Scientist: The starting design is an 88-residue minibinder against a DUF192 domain-containing protein from Sphingomonadales.

Target: MLACSPPAPAQNASTDNATAAESGAQTGLREVPLTIRSSNGTHRFTVEVAATPEQQERGLMFRKSIAGDRGMIFPYDPPADVSFWMKNTWIPLDIIFIRSDGTIVRITHAEAMDLTPLPAGEPVAAVLEIRAGRAAELGIKEGDVASWTH

Starting design: MEEYNVEVEQDENGKLSVKATDKKTGELLVEFVMDAEGVHDAEENKEIAKKAVLKTLQDLKQAGFYINYTPEDLKEVMRQQVNKLLKQ

Folding the sequences together gives this model.
Amino acid sequence: MLACSPPAPAQNASTDNATAAESGAQTGLREVPLTIRSSNGTHRFTVEVAATPEQQERGLMFRKSIAGDRGMIFPYDPPADVSFWMKNTWIPLDIIFIRSDGTIVRITHAEAMDLTPLPAGEPVAAVLEIRAGRAAELGIKEGDVASWTH
Amino acid sequence: MEEYNVEVEQDENGKLSVKATDKKTGELLVEFVMDAEGVHDAEENKEIAKKAVLKTLQDLKQAGFYINYTPEDLKEVMRQQVNKLLKQ
Repeated sequence: MLACSPPAPAQNASTDNATAAESGAQTGLREVPLTIRSSNGTHRFTVEVAATPEQQERGLMFRKSIAGDRGMIFPYDPPADVSFWMKNTWIPLDIIFIRSDGTIVRITHAEAMDLTPLPAGEPVAAVLEIRAGRAAELGIKEGDVASWTH
Repeated sequence: MEEYNVEVEQDENGKLSVKATDKKTGELLVEFVMDAEGVHDAEENKEIAKKAVLKTLQDLKQAGFYINYTPEDLKEVMRQQVNKLLKQ
């Protein structure tokens, strides 16, 4: 008798990685905790770090989904006035621009595949990308303070 | 004097044809077709498309982001900008 037990359900992160490998999205990035302190509480994420120019260029391209407590952080040292686009980015995102002191200076909604450049508008030390609408769901606003392990 | 010449035509099926050239050099910068979304009349659609393309070219040049676009990327961002204004 051949009895197959179904595998245990994959965690969102594991499912995301398997889907990413199938679709050509990047995998294997370092992950760190990130918190945002807002007037209504502290919000916690686990973020992938896009540290190299190649990792930053690929970003979240080709991802089919991202969990609500996940994201990607793009650090800039020294701070830089960068622009983002949604080329090859199949899911809409909240793009969060962060000063060197951790202050969120802008939150921009970005539609999937929108090639319009989305500028920071000033030098920033990092950009955080999370699931579209998540900032609003959690009450995250400009002026809130982000912290993560560099 | 305008920096770019933007020509827009609309056919009887509502399809817009757009051509933009550099006025000083005559260089073709972008040429594409798209469906007009919205309920505007043909003259309004053409004026909206012309304004959208002109502004987008100016913004991309000023921001220096223009050099990152392939020809296909440039066509697509132009279509996206025209659609945004047509839907208003």

How does it sit?

Colleague: Two helices and their connecting loop lie against target loops. From the binder's first helix, L60 rests on target P117. In the loop, F65 covers target S83, W85 and P117, while Y69 meets W85 and hydrogen bonds to the L115 backbone. On the second helix, binder D73, E76 and V77 surround target L115, Q80 and Q81 supply hydrogen bonds, and D73 and K84 form salt bridges with target K87 and D114. These structures are computed, so every effect on binding is a prediction, not a measurement.

Scientist: What does K46->E do in the first helix?

Colleague: The variant is predicted to bind more tightly and becomes the incumbent. Neither side chain keeps contact with the target, so the interface doesn't explain why this charge reversal helps.

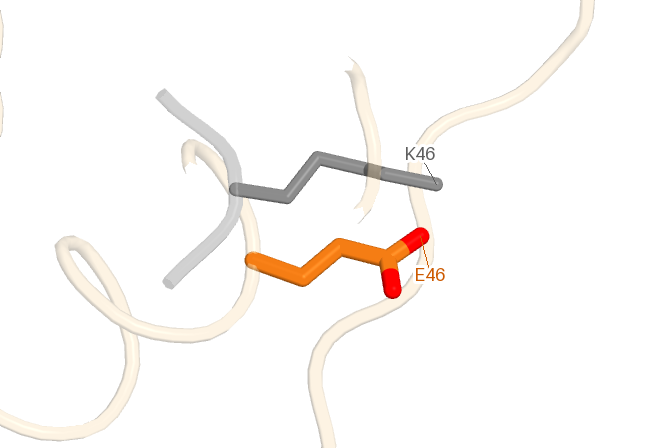
K46->E, with no target residue near enough to draw; close-ups show old side chains gray, new ones orange and target residues blue. These views use one predicted model apiece and draw its polar contacts as dashes; the description keeps to bonds found in a majority of the models.

Scientist: What about F65->L with K84->L?

Colleague: That variant is far less likely to bind, by the model, and has no dependable pose. Leucine replaces both the ring over target S83, W85 and P117 and the charge paired with D114. Either loss could matter.

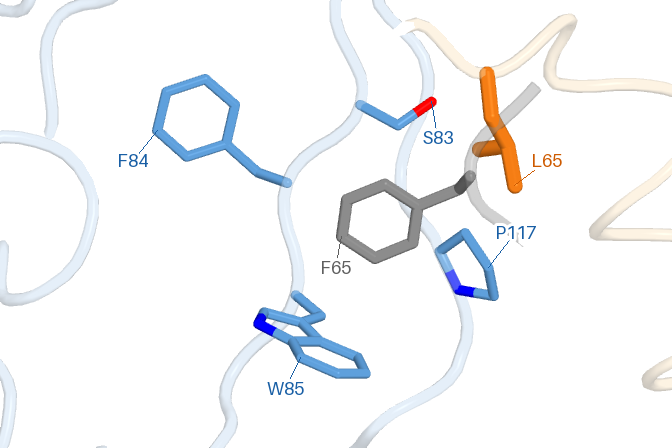
F65->L beside target S83, F84, W85 and P117.

Scientist: And A63->K, in the first helix?

Colleague: Predicted binding is much weaker. The alanine sits against target P117, and with lysine the model cannot settle on a placement. A long, charged side chain may be hard to accommodate in this arrangement.

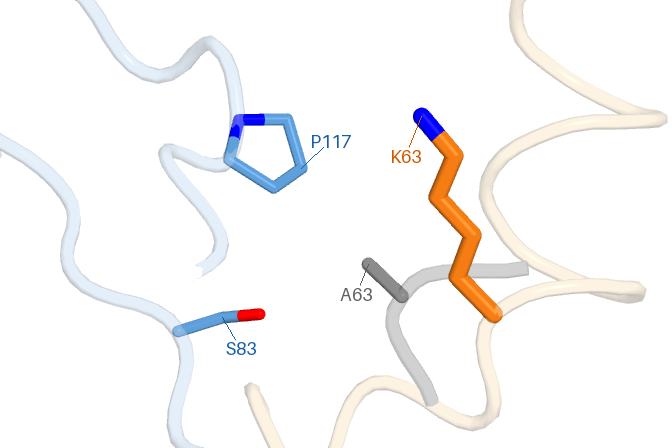
A63->K near target S83 and P117.

Scientist: Suppose A63->K comes with Y66->N in the loop?

Colleague: This too is far less likely to bind, by the model. Binder Y66 has no lasting target contact to lose, but replacing it doesn't rescue the lysine variant, whose position stays uncertain.

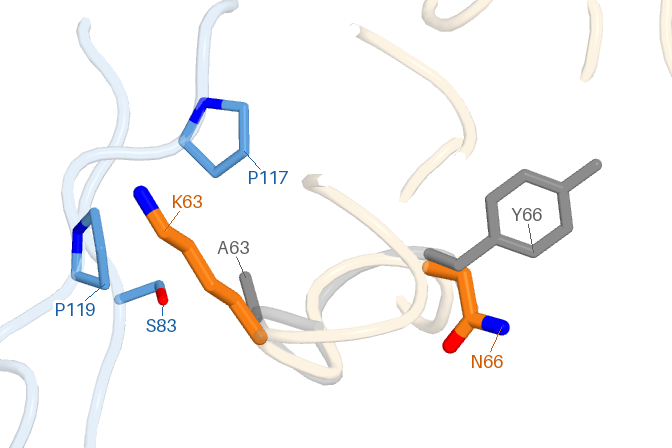
A63->K and Y66->N laid onto the earlier pose, with target S83, P117 and P119.

Scientist: How does F65->G with Y66->N fare?

Colleague: It is predicted to bind more tightly, and both edits carry forward. The pose shifts. Glycine gives up the ring's contacts, but N66 now lies against target V82 and S83 and hydrogen bonds to the S83 backbone. Binder I67 also settles onto target S83, F84 and W85. Removing the ring may let the loop repack, though neither edit can take sole credit.

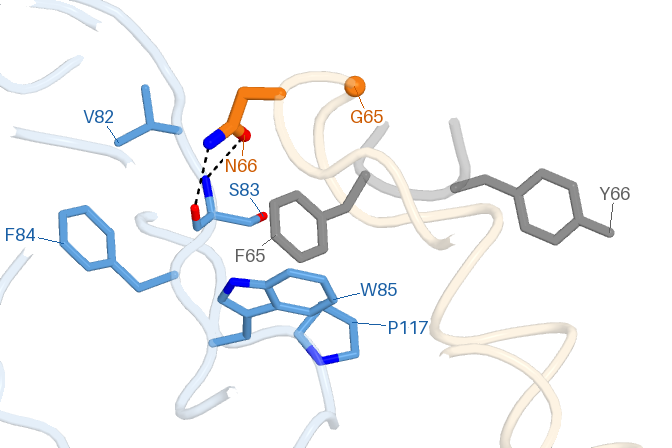
F65->G and Y66->N with target V82, S83, F84, W85 and P117.

Scientist: What happens with L16->F, in the second strand?

Colleague: Predicted binding is essentially unchanged, so the incumbent stays. Neither leucine nor the larger ring engages the target.

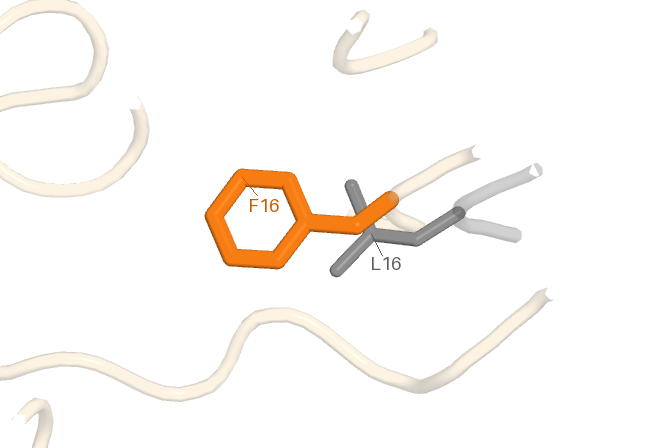
L16->F, with no target residue within drawing range.

Scientist: Take D73->E and Q80->D, on the second helix.

Colleague: By the model, binding becomes far less likely, and no reliable pose emerges. Binder D73 rests on target W85 and pairs with K87; glutamate keeps the charge but extends it farther. Q80 hydrogen bonds to the target backbone at M113 and L115, whereas aspartate is shorter and lacks the amide donor. Either could spoil the fit.

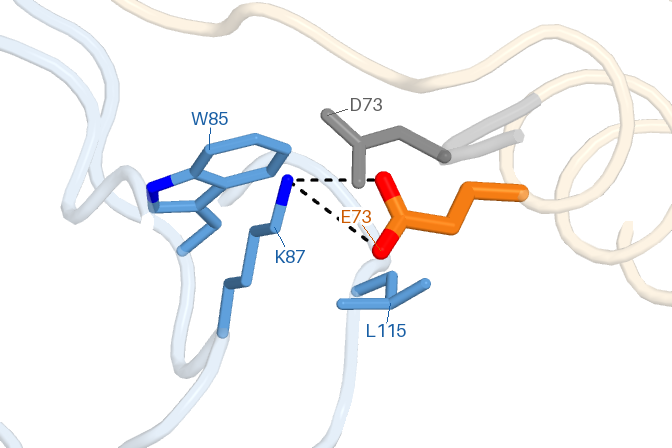
D73->E among target W85, K87 and L115.

Scientist: And D73->Y with V77->N?

Colleague: The prediction is much weaker binding, without a trustworthy placement. Tyrosine removes the charge facing target K87, and asparagine puts a polar group where valine meets the nonpolar L115. Both are plausible costs.

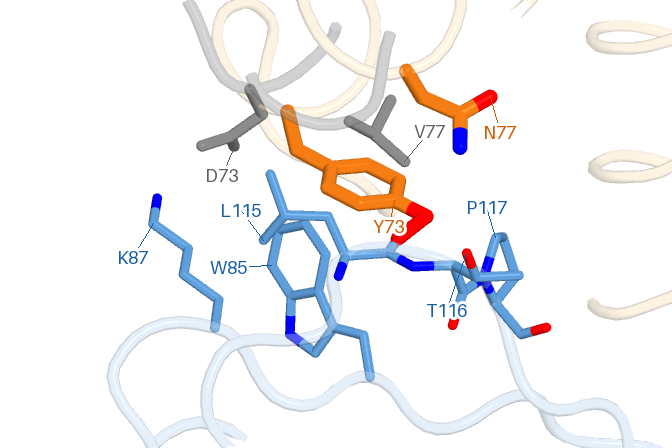
D73->Y and V77->N with target W85, K87, L115, T116 and P117.

Scientist: What does V77->F do alone?

Colleague: It is predicted to bind far more weakly. The ring reaches beyond target L115 to T116 and P117, but binder L60 and A63 lose P117, and I67 loses target F84. The extra bulk seems to gain local contact at the expense of the surrounding fit.

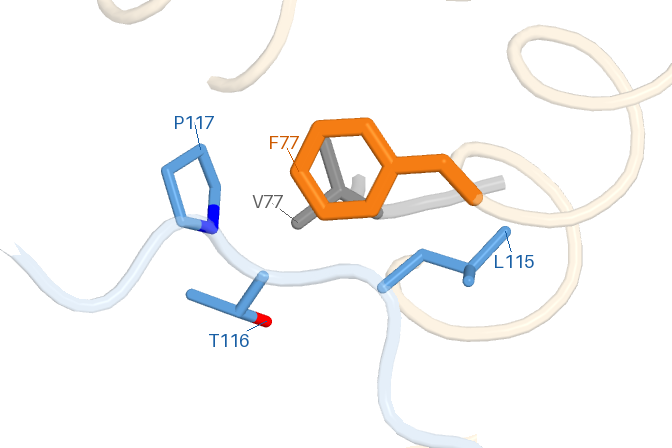
V77->F beside target L115, T116 and P117.

Scientist: How about Y69->F with E76->A?

Colleague: The pair is much less likely to bind, by the model, and leaves the pose unresolved. Phenylalanine lacks the hydroxyl for Y69's hydrogen bond to the target L115 backbone, and alanine trims away most of a side chain resting on L115. Their effects can't be separated.

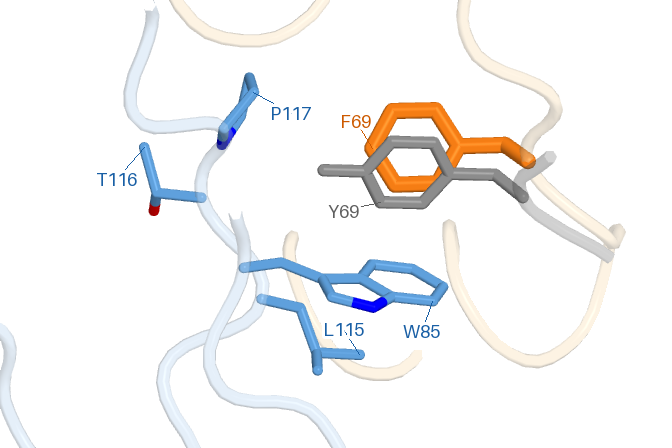
Y69->F laid onto the earlier pose, with target W85, L115, T116 and P117.

Scientist: What comes of L60->V with D73->W?

Colleague: Far weaker binding is predicted, with no convincing pose. Valine may fall short of target P117, which leucine reaches, while tryptophan swaps the salt bridge to K87 for a bulky, neutral ring.

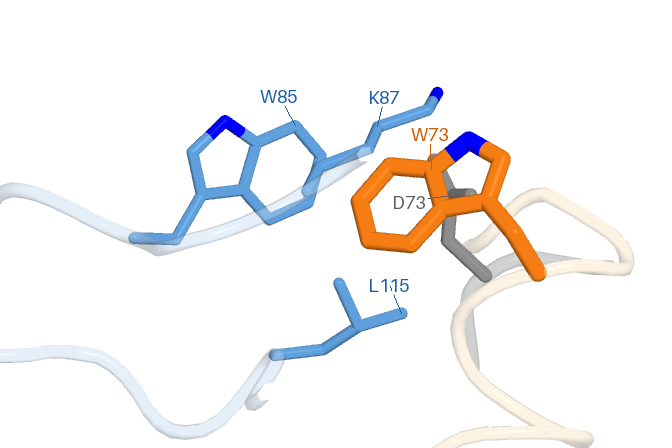
D73->W laid onto the earlier pose, with target W85, K87 and L115.

Scientist: And the loop edit N66->T?

Colleague: That variant is predicted to bind much more weakly. Threonine only grazes target D81 and S83, losing asparagine's contact with V82 and its hydrogen bond to the S83 backbone. Being polar apparently isn't enough; the amide's reach and geometry probably matter.

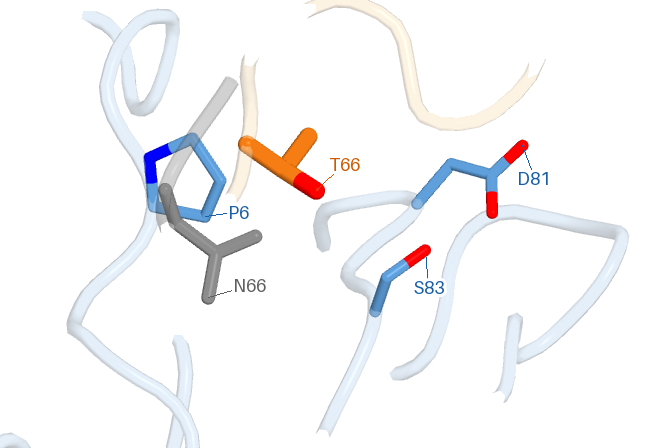
N66->T near target P6, D81 and S83, with the old binder laid onto the new pose.

Scientist: What about D59->I with G64->A?

Colleague: Binding is more likely, by the model, making this the incumbent. Aspartate only brushes target P117, whereas isoleucine packs against it, a natural match for proline's nonpolar ring. A64 touches target V82 and makes a backbone hydrogen bond to S83, where glycine has no steady contact. Either or both may help.

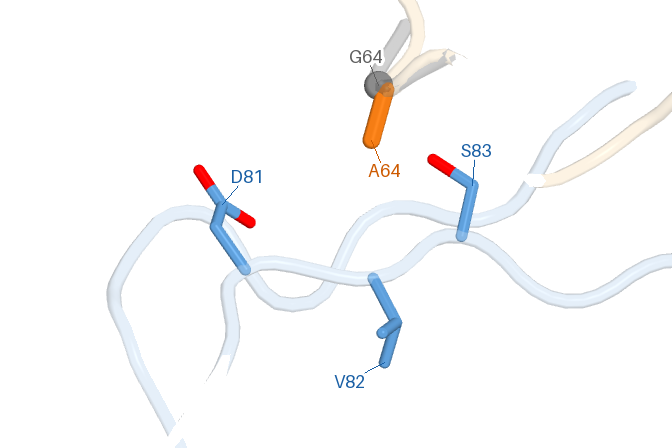
G64->A beside target D81, V82 and S83.

Scientist: How does A63->K fare alongside V77->L?

Colleague: The variant is predicted to bind more tightly, and both edits are kept. K63 lies across target P117 and P119, and its backbone hydrogen bonds to S83, while A64 gives up its V82 and S83 contacts. L77 keeps the contact with target L115. Lysine's hydrocarbon stretch can suit prolines, but the earlier K63 variants show that context matters. The edits accumulated since then, or L77 itself, may let it fit.

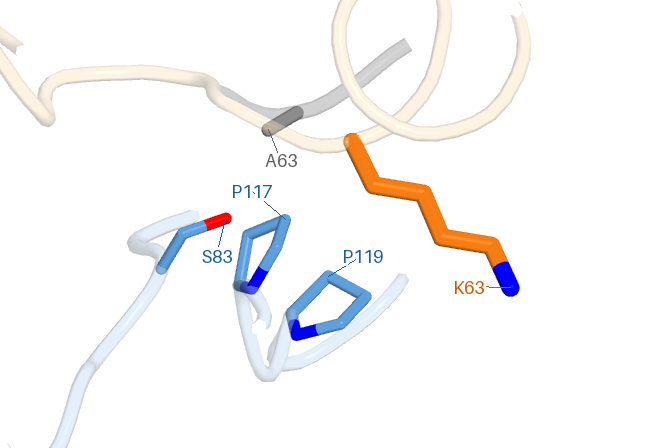
A63->K with target S83, P117 and P119.

Scientist: And D73->K with L77->V?

Colleague: By the model, it is far less likely to bind, and its placement is uncertain. Lysine sets a positive charge opposite target K87, probably turning attraction into repulsion. Valine works at position 77 in earlier incumbents, which points toward the charge reversal, though valine might suit the K63 design less well.

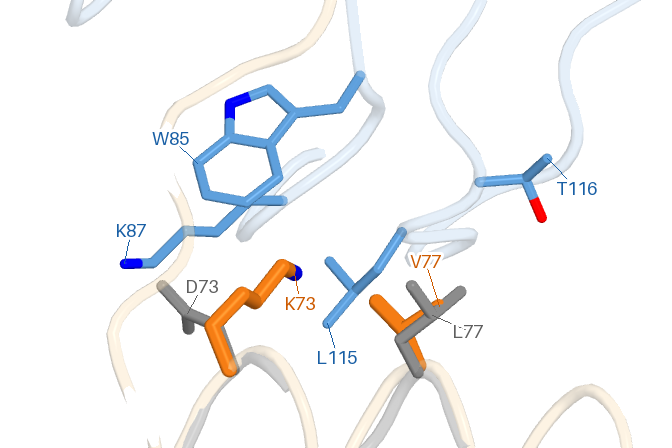
D73->K and L77->V laid onto the earlier pose, with target W85, K87, L115 and T116.

Scientist: What does I59->F with N66->Q do?

Colleague: It is predicted to bind far more weakly. F59 still meets target P117, but glutamine loses the hydrogen bond to the S83 backbone and merely skims C4, S5, D81 and S83. The pose moves: binder K84 gains a hydrogen bond to target T116, but K63 loses S83 and P117, and I67 loses F84. Together with the threonine result, this suggests position 66 needs asparagine's particular shape, though the ring at 59 may share the blame.

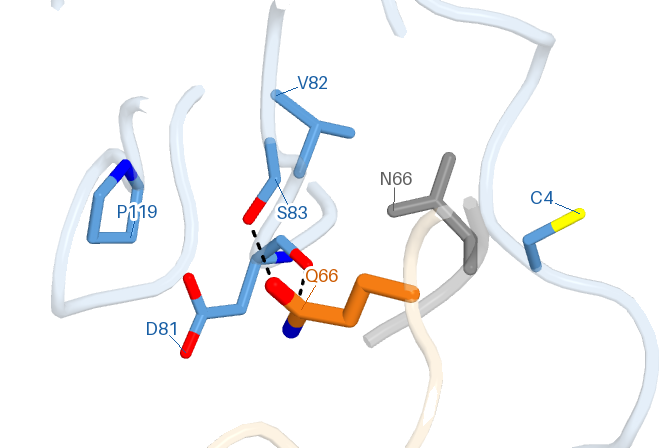
N66->Q near target C4, D81, V82, S83 and P119, with the old binder laid onto the new pose.

Scientist: Which design is best overall?

Colleague: The incumbent carrying K46->E, D59->I, A63->K, G64->A, F65->G, Y66->N and V77->L. It is predicted to bind far more tightly than the start, with a confidently modeled interface.

Final design: MEEYNVEVEQDENGKLSVKATDKKTGELLVEFVMDAEGVHDAEENEEIAKKAVLKTLQILKQKAGNINYTPEDLKELMRQQVNKLLKQ

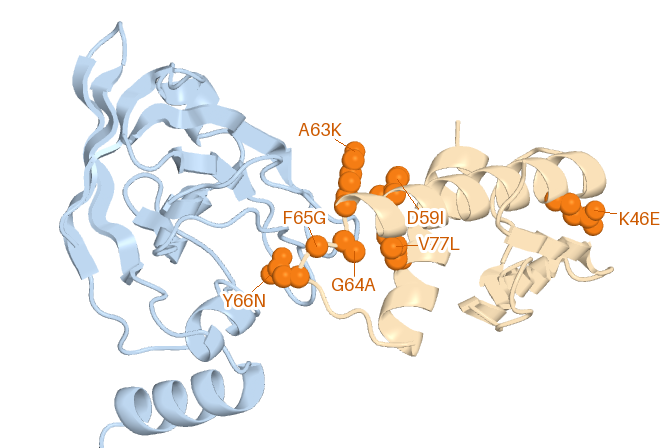
The final complex, with the target pale blue, the binder pale orange and side chains that differ from the start as orange spheres.

Scientist: So what does this target want?

Colleague: The predictions favor nonpolar cover for target P117 from binder I59, L60 and the stem of K63, the last only in suitable surroundings. In the binder's loop, they favor asparagine at 66 bonding to the target S83 backbone, isoleucine at 67 across S83, F84, W85 and P117, and tyrosine at 69 against W85 and bonded to the L115 backbone.

On the second helix, the favored design places E76 and a medium aliphatic residue at 77 against target L115. Binder Q80 and Q81 hydrogen bond along target M113 to T116, and D73 and K84 complement target K87 and D114.

The predictions argue against phenylalanine at 77 and threonine at 66. Replacing D73 also looks risky: every variant that does so fares badly, although each carries a second edit.